The starting design was a nanobody that lay against a helical face of its target, a DUF6894 domain-containing protein from Devosia, and reached across to the neighbouring strands and loops.

Target sequence: MERYFFNHRDADGQLQIDIDGILLPSLNTALEEASFAARGAVHLADEPSSGCFEIEDSGRQLLARVPYQIRDAA

Starting nanobody: QVQLQESGGGLVQAGDSLRLSCAASGRTFSSLIIGWFRQAPGKEREFVAASGRKTLYRDSVKGRFTISRNNAKNTVYLQMNSLKPEDTAVYYCVAATGSYIMMSARTRSLAYWGQGTQVTVSS

Modelled complex:
């Protein structure tokens, strides 16, 4: 178990910081959580945008990014 | 500001159904994505369902829970069928703009939260 933080960076570069974090067994589990959040953002939103979930370890070191992009239907 | 009030929780037996309601007041209800999170004892808050442009469900509740929305009443509903003891939790109604609802358990300042309603499913 290790604590991971899930920050969000929007298309304008504005960062929303995860203050509390969450205890997870591994980075793979953290990636699954971020991927679910990214797919949810694409599924739920009704206007074009983009963003990125940034996964950090307990020392606030960046471990991974999970980008997403929301497009209008053609 | 948006204020959210949950209702409909209770004690039921496995296999039963329950319908939760979330009444929203304040700002324009139709501009928000409304959803449900839950927190079991000793666990983190987890996403359950949300109603935006489309509906989204956590895999463990898909097919059993249905989210619906009545904009005229500023109310979102969660119909919970085939309840299991694992569904026992405090259920929170959550509202946010855009895709921020998926962040709300991580960055709570981006969302509005209700006080929660207890659902207990006995075996």
């Amino acid at each position: 178990m290790e604590r991971y933080f899930f920050n969000h960076r929007d298309a304008d570069g504005q960062l929303q910081i995860d203050i509390d974090g969450i205890l997870l067994p591994s980075l793979n589990t953290a990636l699954e959580e971020a991927s679910f959040a990214a797919r949810g953002a694409v599924h739920l939103a009704d206007e074009p945008s983009s963003g990125c979930f940034e996964i950090e370890d307990s020392g606030r070191q960046l471990l991974a990014r999970v980008p997403y992009q929301i497009r209008d239907a053609a | 500001q948006v204020q959210l009030q949950e209702s409909g929780g209770g004690l039921v037996q496995a296999g039963d159904s329950l319908r939760l309601s979330c009444a929203a007041s304040g700002r324009t209800f139709s501009s928000l994505i409304i959803g449900w999170f839950r927190q079991a004892p000793g666990k983190e808050r987890e996403f359950v369902a949300a109603s935006g442009r489309k509906t989204l469900y956590r895999d463990s509740v898909k097919g059993r829970f249905t989210i619906s929305r009545n904009n005229a009443k500023n109310t979102v509903y969660l119909q919970m069928n085939s309840l299991k003891p694992e569904d026992t939790a405090v259920y929170y109604c959550v509202a946010a703009t855009g895709s921020y609802i998926m962040m709300s358990a991580r960055t709570r300042s981006l969302a509005y939260w209700g006080q929660g309603t207890q659902v207990t499913v006995s075996s």

Every structure and effect described here was computed, and none was measured. Residues are numbered sequentially along each chain, without an antibody numbering scheme.

The binder's Ile33 in CDR1, with Ala50 and Leu56 in CDR2, packed around the target's helical Leu44, to which binder Arg53 made a backbone hydrogen bond. In CDR3, Ser99 and Met102 lay against the helix, while Tyr100, Met103 and Arg106 reached the strands. Framework residues Glu44 and Phe47 touched the target's Ile22 and Phe36, respectively.

The first trial combined Lys54Arg and Thr55Ser in CDR2, and predicted affinity was essentially unchanged. Arginine packed on target His43 as lysine had, and the backbone hydrogen bond from position 55 to that histidine survived. Both substitutions conserved the original chemistry, which probably explains their neutrality. The starting design was retained.

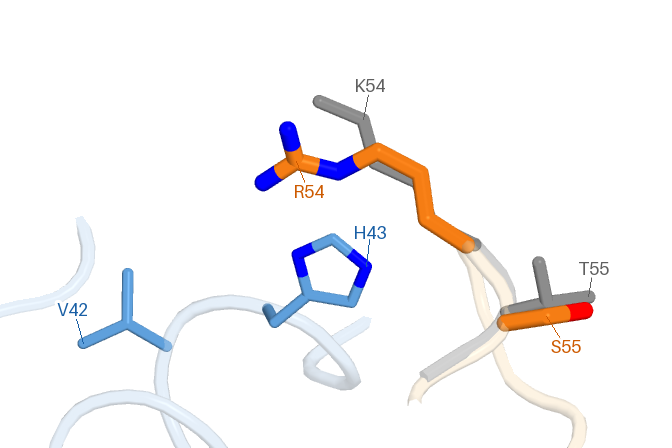
Lys54Arg and Thr55Ser beside target Val42 and His43, with old side chains in gray, new ones in orange and target residues in blue. Only one of the repeated predictions is pictured each time, with dashes for its possible hydrogen bonds; a bond that most other predictions lack is treated as absent in the text.

With Ser99Arg in CDR3, predicted affinity fell. The serine had packed on target Ala41 and hydrogen-bonded to Tyr68, whereas the variant could not be placed reliably. A long, charged side chain may not fit where a small hydroxyl had sat, and the substitution was dropped.

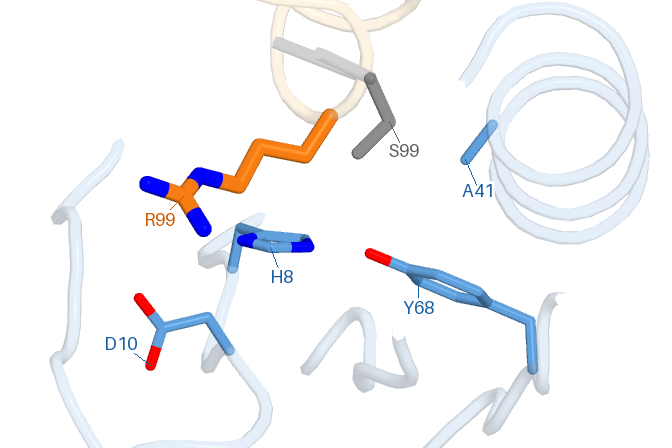
Ser99Arg with target His8, Asp10, Ala41 and Tyr68.

Leu56Trp in CDR2, together with Met103Leu in CDR3, gave a variant predicted to bind far more tightly. Tryptophan kept leucine's contacts with target Gly40, His43 and Leu44 and added Phe36 and Arg39. Because glycine has no side chain, Gly40 plausibly leaves a hollow in the helix that a broad ring can cover. Position 103 moved from the target's His8 and Phe53 to Ala37. The pose shifted, and binder Arg58 and Glu44 formed salt bridges with target Glu33 and Arg3, respectively, while Thr55 and Met102 lost contacts. The trial could not divide the credit between its substitutions, and both were carried into the new best design so far.

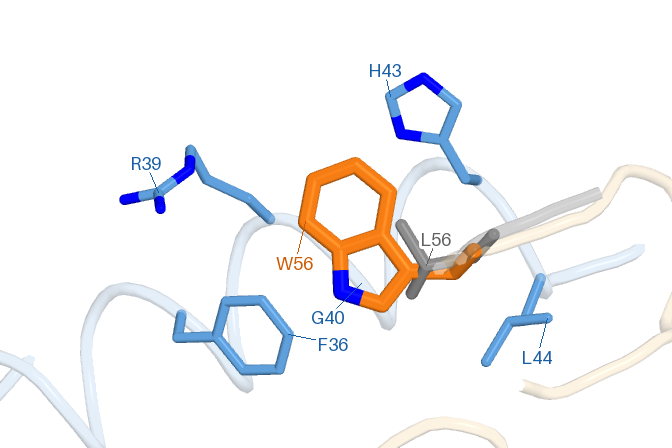
Leu56Trp with target Phe36, Arg39, Gly40, His43 and Leu44.

Adding Gly52Leu in CDR2 and Arg106Lys in CDR3 lowered predicted affinity. Leu52 only grazed the target, while Lys106 packed on target Ile22 and formed a salt bridge with Glu33, more than the arginine had managed. However, the binder moved, and its Ile33, Ala50 and Arg53 all lost their hold on target Leu44. That loss may have outweighed the new charge pair. Neither substitution was kept.

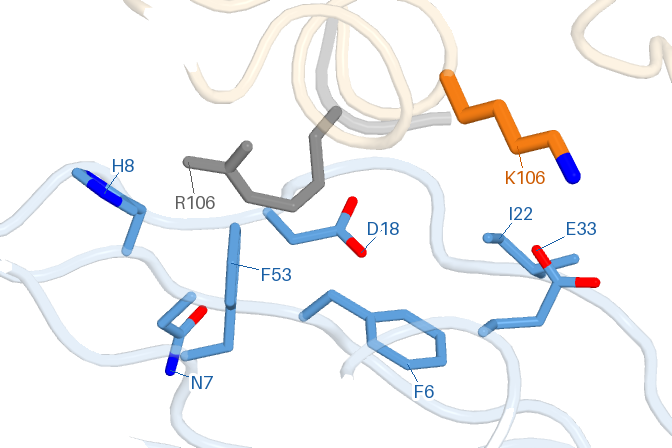
Arg106Lys with target Phe6, Asp18, Ile22 and Glu33.

The Arg53Tyr variant was expected to be a much weaker binder and was set aside. Besides its backbone bond to target Leu44, this CDR2 arginine had packed on Ala45 and Asp46 in the loop after the helix. With tyrosine, no dependable pose emerged. A flexible, positive side chain probably suits the acidic Asp46 better than a rigid, neutral ring.

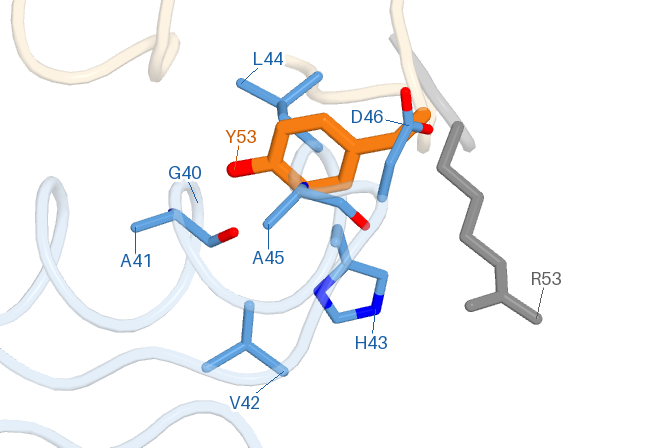
Arg53Tyr, laid onto the earlier pose, with target Leu44, Ala45 and Asp46.

Arg53Trp also brought a large fall in predicted affinity and was discarded. Again the binder's placement was uncertain, so no new contacts could be assigned. The two trials suggested that an aromatic ring could not replace arginine at the end of the target helix.

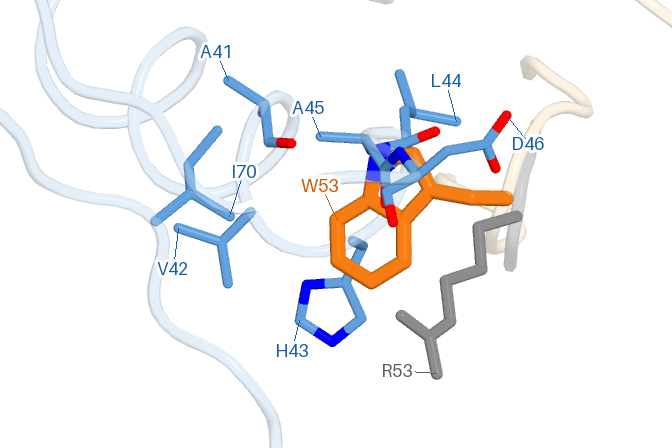
Arg53Trp, laid onto the earlier pose, with target Leu44, Ala45, Asp46 and Ile70.

When Ser51Ala and Arg53Ile were made together in CDR2, the binder was predicted to bind more weakly. Position 51 gave up a marginal touch on target Leu44. Ile53 still packed on Asp46 but lacked the backbone bond to Leu44, and in the shifted pose binder Arg58 lost its salt bridge. This was consistent with a preference for arginine at position 53, though Ser51Ala may have contributed. The pair was rejected.

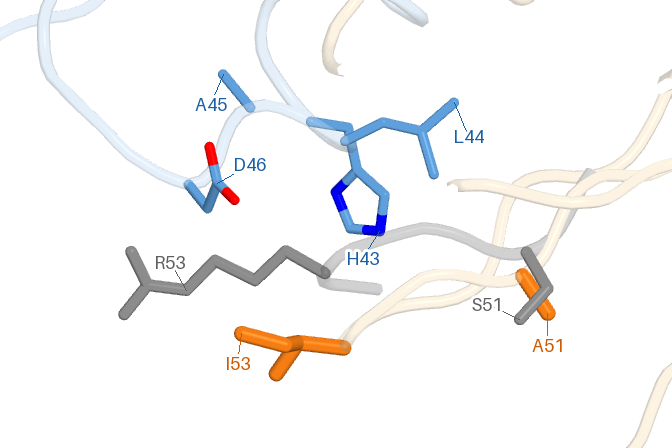
Arg53Ile and Ser51Ala with target His43, Leu44, Ala45 and Asp46.

Predicted affinity also fell with Ser99Gly and Leu103Arg in CDR3. In the best design so far, Ser99 hydrogen-bonded to the backbone of target Ala41 and packed on Ala41, Leu44 and Ala45; glycine barely reached Ala41. Arg103 found no stable contact to replace leucine's packing on Ala37. Losing either the hydroxyl or the nonpolar contact could account for the result, and neither substitution was adopted.

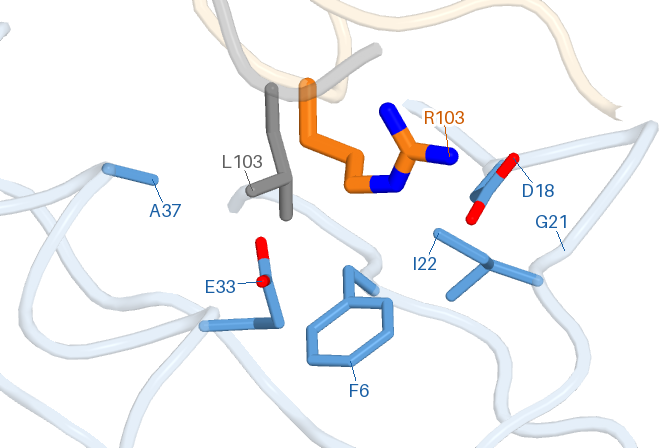
Leu103Arg with target Asp18, Ile22, Glu33 and Ala37.

Trp56Phe, made alone, yielded what was expected to be a weaker binder. Phenylalanine touched the same target residues as tryptophan, but binder Ser99 lost its hydrogen bond to Ala41 and its packing on Leu44, even as Met102 regained contact with the helix. The larger indole probably covered the surface more fully and seated the binder better. Tryptophan stayed.

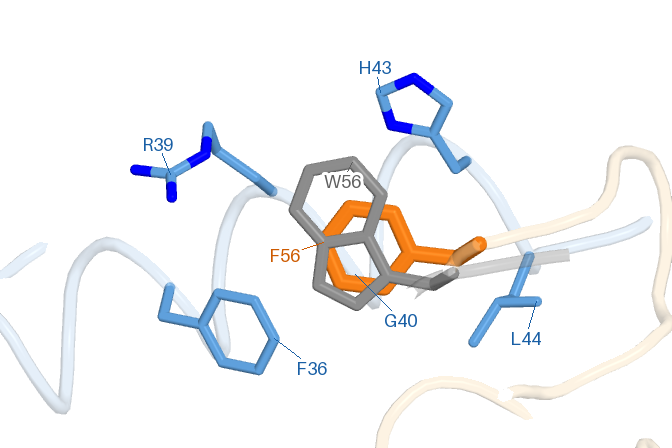
Trp56Phe with target Phe36, Arg39, Gly40, His43 and Leu44.

The CDR3 pair Gly98Asp and Arg108Lys raised predicted affinity and became part of the best design so far. The contacts offered no explanation. Position 98 had no consistent contact with the target before or after, and position 108 merely exchanged a glancing touch on target Asp20 for one on Ile19.

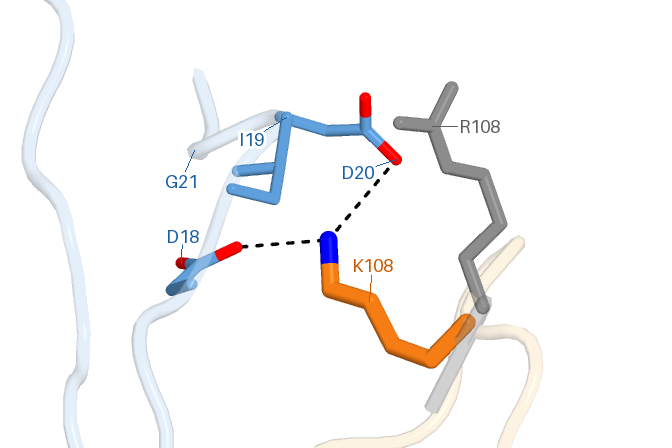
Arg108Lys with target Asp18, Ile19, Asp20 and Gly21.

With Ala50Val and Trp56Gln in CDR2, predicted affinity fell sharply and the pair was abandoned. Both original residues had packed on target Leu44, and the variant had no trustworthy pose. Glutamine offers little of tryptophan's flat nonpolar surface, and branched valine may have crowded Leu44, but their effects could not be separated.

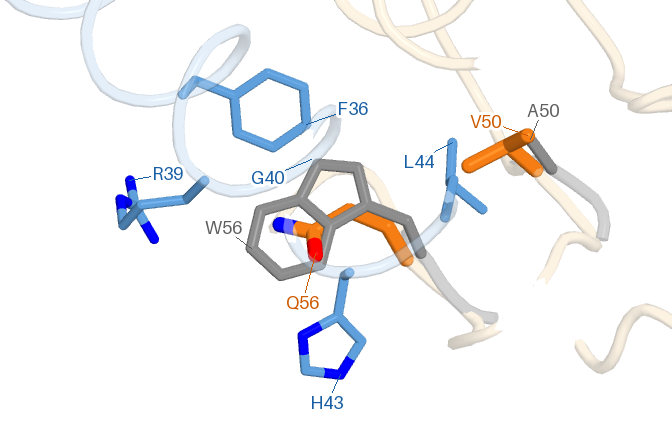
Trp56Gln and Ala50Val, laid onto the earlier pose, with target Phe36, Gly40, His43 and Leu44.

Leu103Met and Thr107Ser in CDR3 left predicted affinity about where it was, so they were not taken forward. Methionine added target Phe36 and Leu44 to leucine's contacts with Ala37 and Gly40, and binder Arg106 gained a salt bridge with Asp18. Position 107 made no steady contact in either form. More contacts thus brought no evident benefit, and the tolerance of methionine suggested that Leu56Trp had supplied most of the earlier large gain.

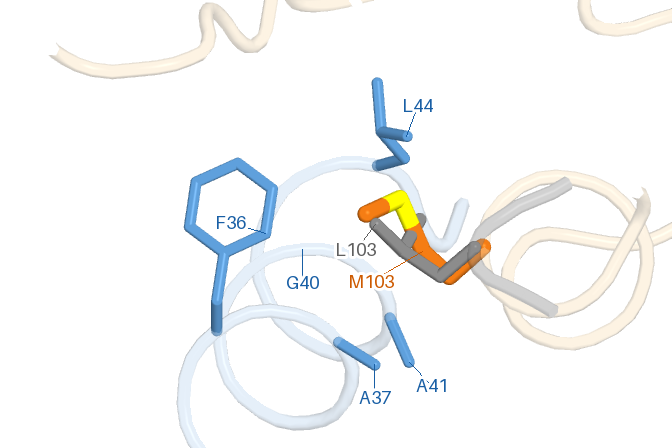
Leu103Met with target Phe36, Ala37, Gly40 and Leu44.

Lys108Gly produced a design predicted to bind more tightly, which became the best design so far. The lysine had only brushed target Ile19, and glycine only brushed Gln16. Nearby, however, binder Arg106 gained a salt bridge with target Asp18 and a hydrogen bond to the backbone of Gly21. Glycine's backbone freedom may have let CDR3 settle against this loop. The salt bridge alone seemed an insufficient reason, since it had appeared in the previous trial without a gain.

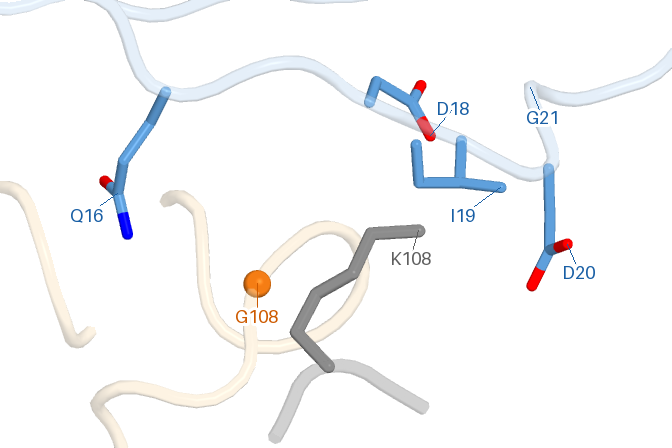
Lys108Gly with target Gln16, Asp18, Ile19, Asp20 and Gly21.

Combining Trp56Asp with Arg58Phe in CDR2 gave a much weaker predicted binder, which was not retained. Its position on the target was unresolved. Aspartate put a charge where the indole had covered the helix, and phenylalanine could not replace arginine's salt bridge with target Glu33. Either change could have undermined the interface.

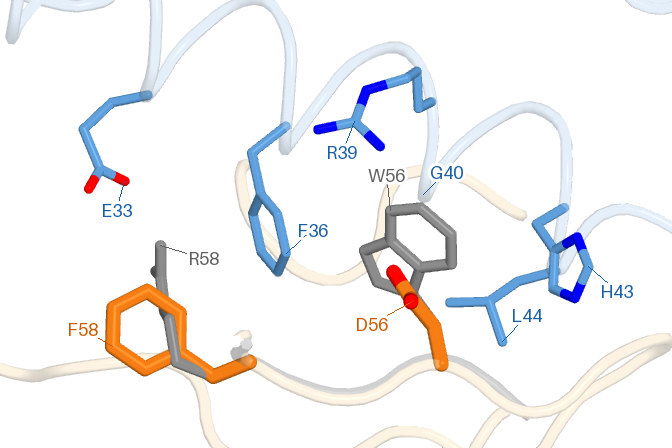
Trp56Asp and Arg58Phe, laid onto the earlier pose, with target Glu33, Phe36, Arg39 and Gly40.

A steep fall in predicted affinity followed Leu103Trp and Arg106His in CDR3, and both were dropped. Trp103 touched more of the target than leucine had, spanning Ile22, Glu33, Phe36, Ala37 and Phe53. His106 packed on Ile22 but made neither of arginine's bonds to Asp18 and Gly21, and binder Glu44 and Thr55 also lost contacts. The added bulk apparently failed to compensate for the lost polar bonds, or was itself disruptive.

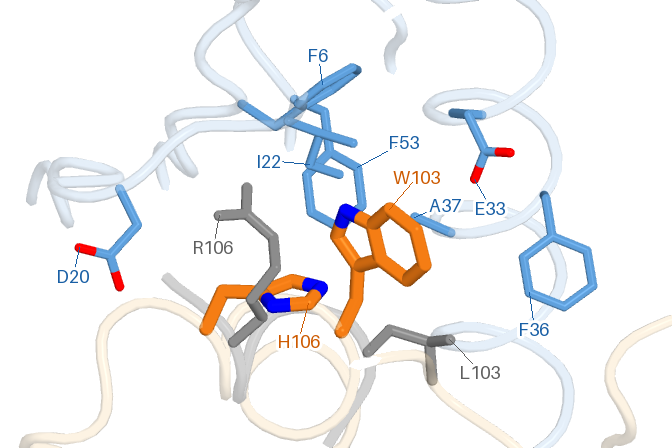
Leu103Trp and Arg106His with target Ile22, Glu33, Phe36, Ala37 and Phe53.

The CDR2 variant carrying Ala50Pro and Lys54Tyr was predicted to bind far more weakly and was rejected. Ala50 had packed on target Leu44 and Lys54 on His43, but no reliable arrangement remained. Proline may have distorted the backbone at the base of CDR2, although tyrosine could also have been responsible.

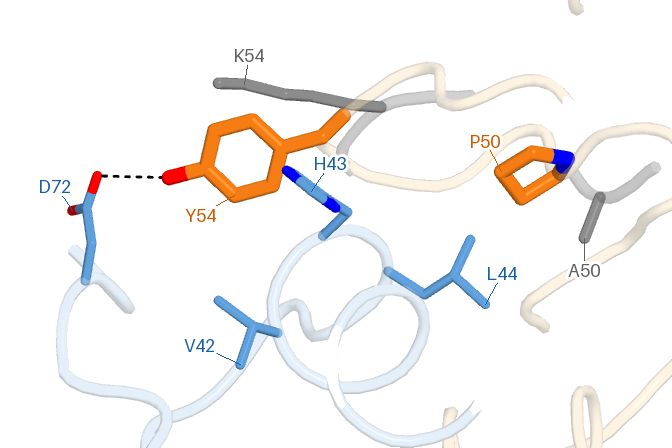
Lys54Tyr and Ala50Pro with target Val42, His43 and Leu44.

For Ala50Ile with Trp56Ile in CDR2, predicted affinity again dropped greatly, leaving the best design so far unchanged. The packing on target Leu44 and the surrounding helix gave way to an uncertain pose. Both new residues were nonpolar, which suggested that shape mattered at these positions as well as hydrophobicity.

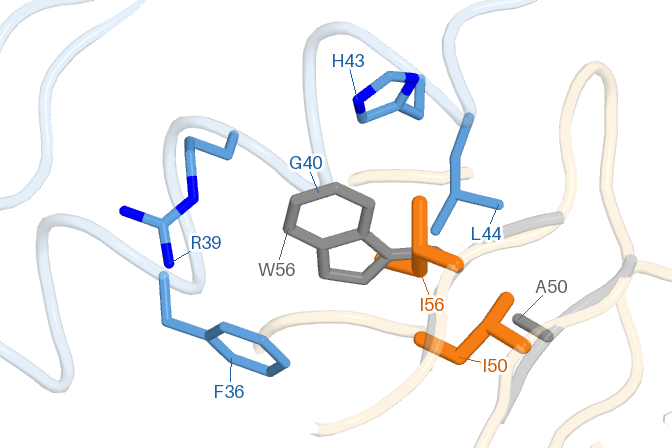
Trp56Ile and Ala50Ile, laid onto the earlier pose, with target Phe36, Gly40, His43 and Leu44.

The best design overall carried Leu56Trp, Gly98Asp, Met103Leu and Arg108Gly. It was expected to be a much stronger binder than the starting nanobody, although its modelled interface was only moderately certain.

Final nanobody: QVQLQESGGGLVQAGDSLRLSCAASGRTFSSLIIGWFRQAPGKEREFVAASGRKTWYRDSVKGRFTISRNNAKNTVYLQMNSLKPEDTAVYYCVAATDSYIMLSARTGSLAYWGQGTQVTVSS

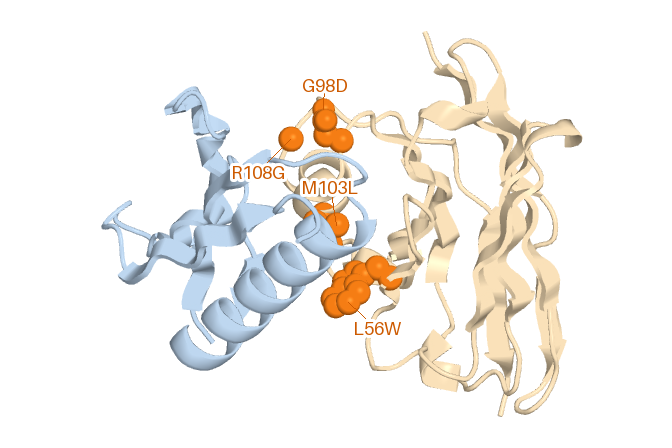
The final complex, with the target in pale blue, the binder in pale orange and side chains that differ from the start as orange spheres.

Taken together, the predictions favored a binder that covered the target helix from Phe36 to Leu44, with tryptophan at binder position 56 lying over Gly40. They favored arginine at 53 near target Asp46, a small hydroxyl at 99 beside Ala41, and leucine or methionine at 103 against Ala37. Arginines at 58 and 106 paired with target Glu33 and Asp18, and glycine at 108 appeared to help indirectly; the part played by Asp98 remained unclear. The changes to avoid were smaller or polar residues at 56, aromatic rings at 53 and arginine at 99. Larger residues at 50, charge or bulk at 103, and replacements for the arginines at 58 and 106 also accompanied weaker predicted binding, but were only ever tried alongside another substitution.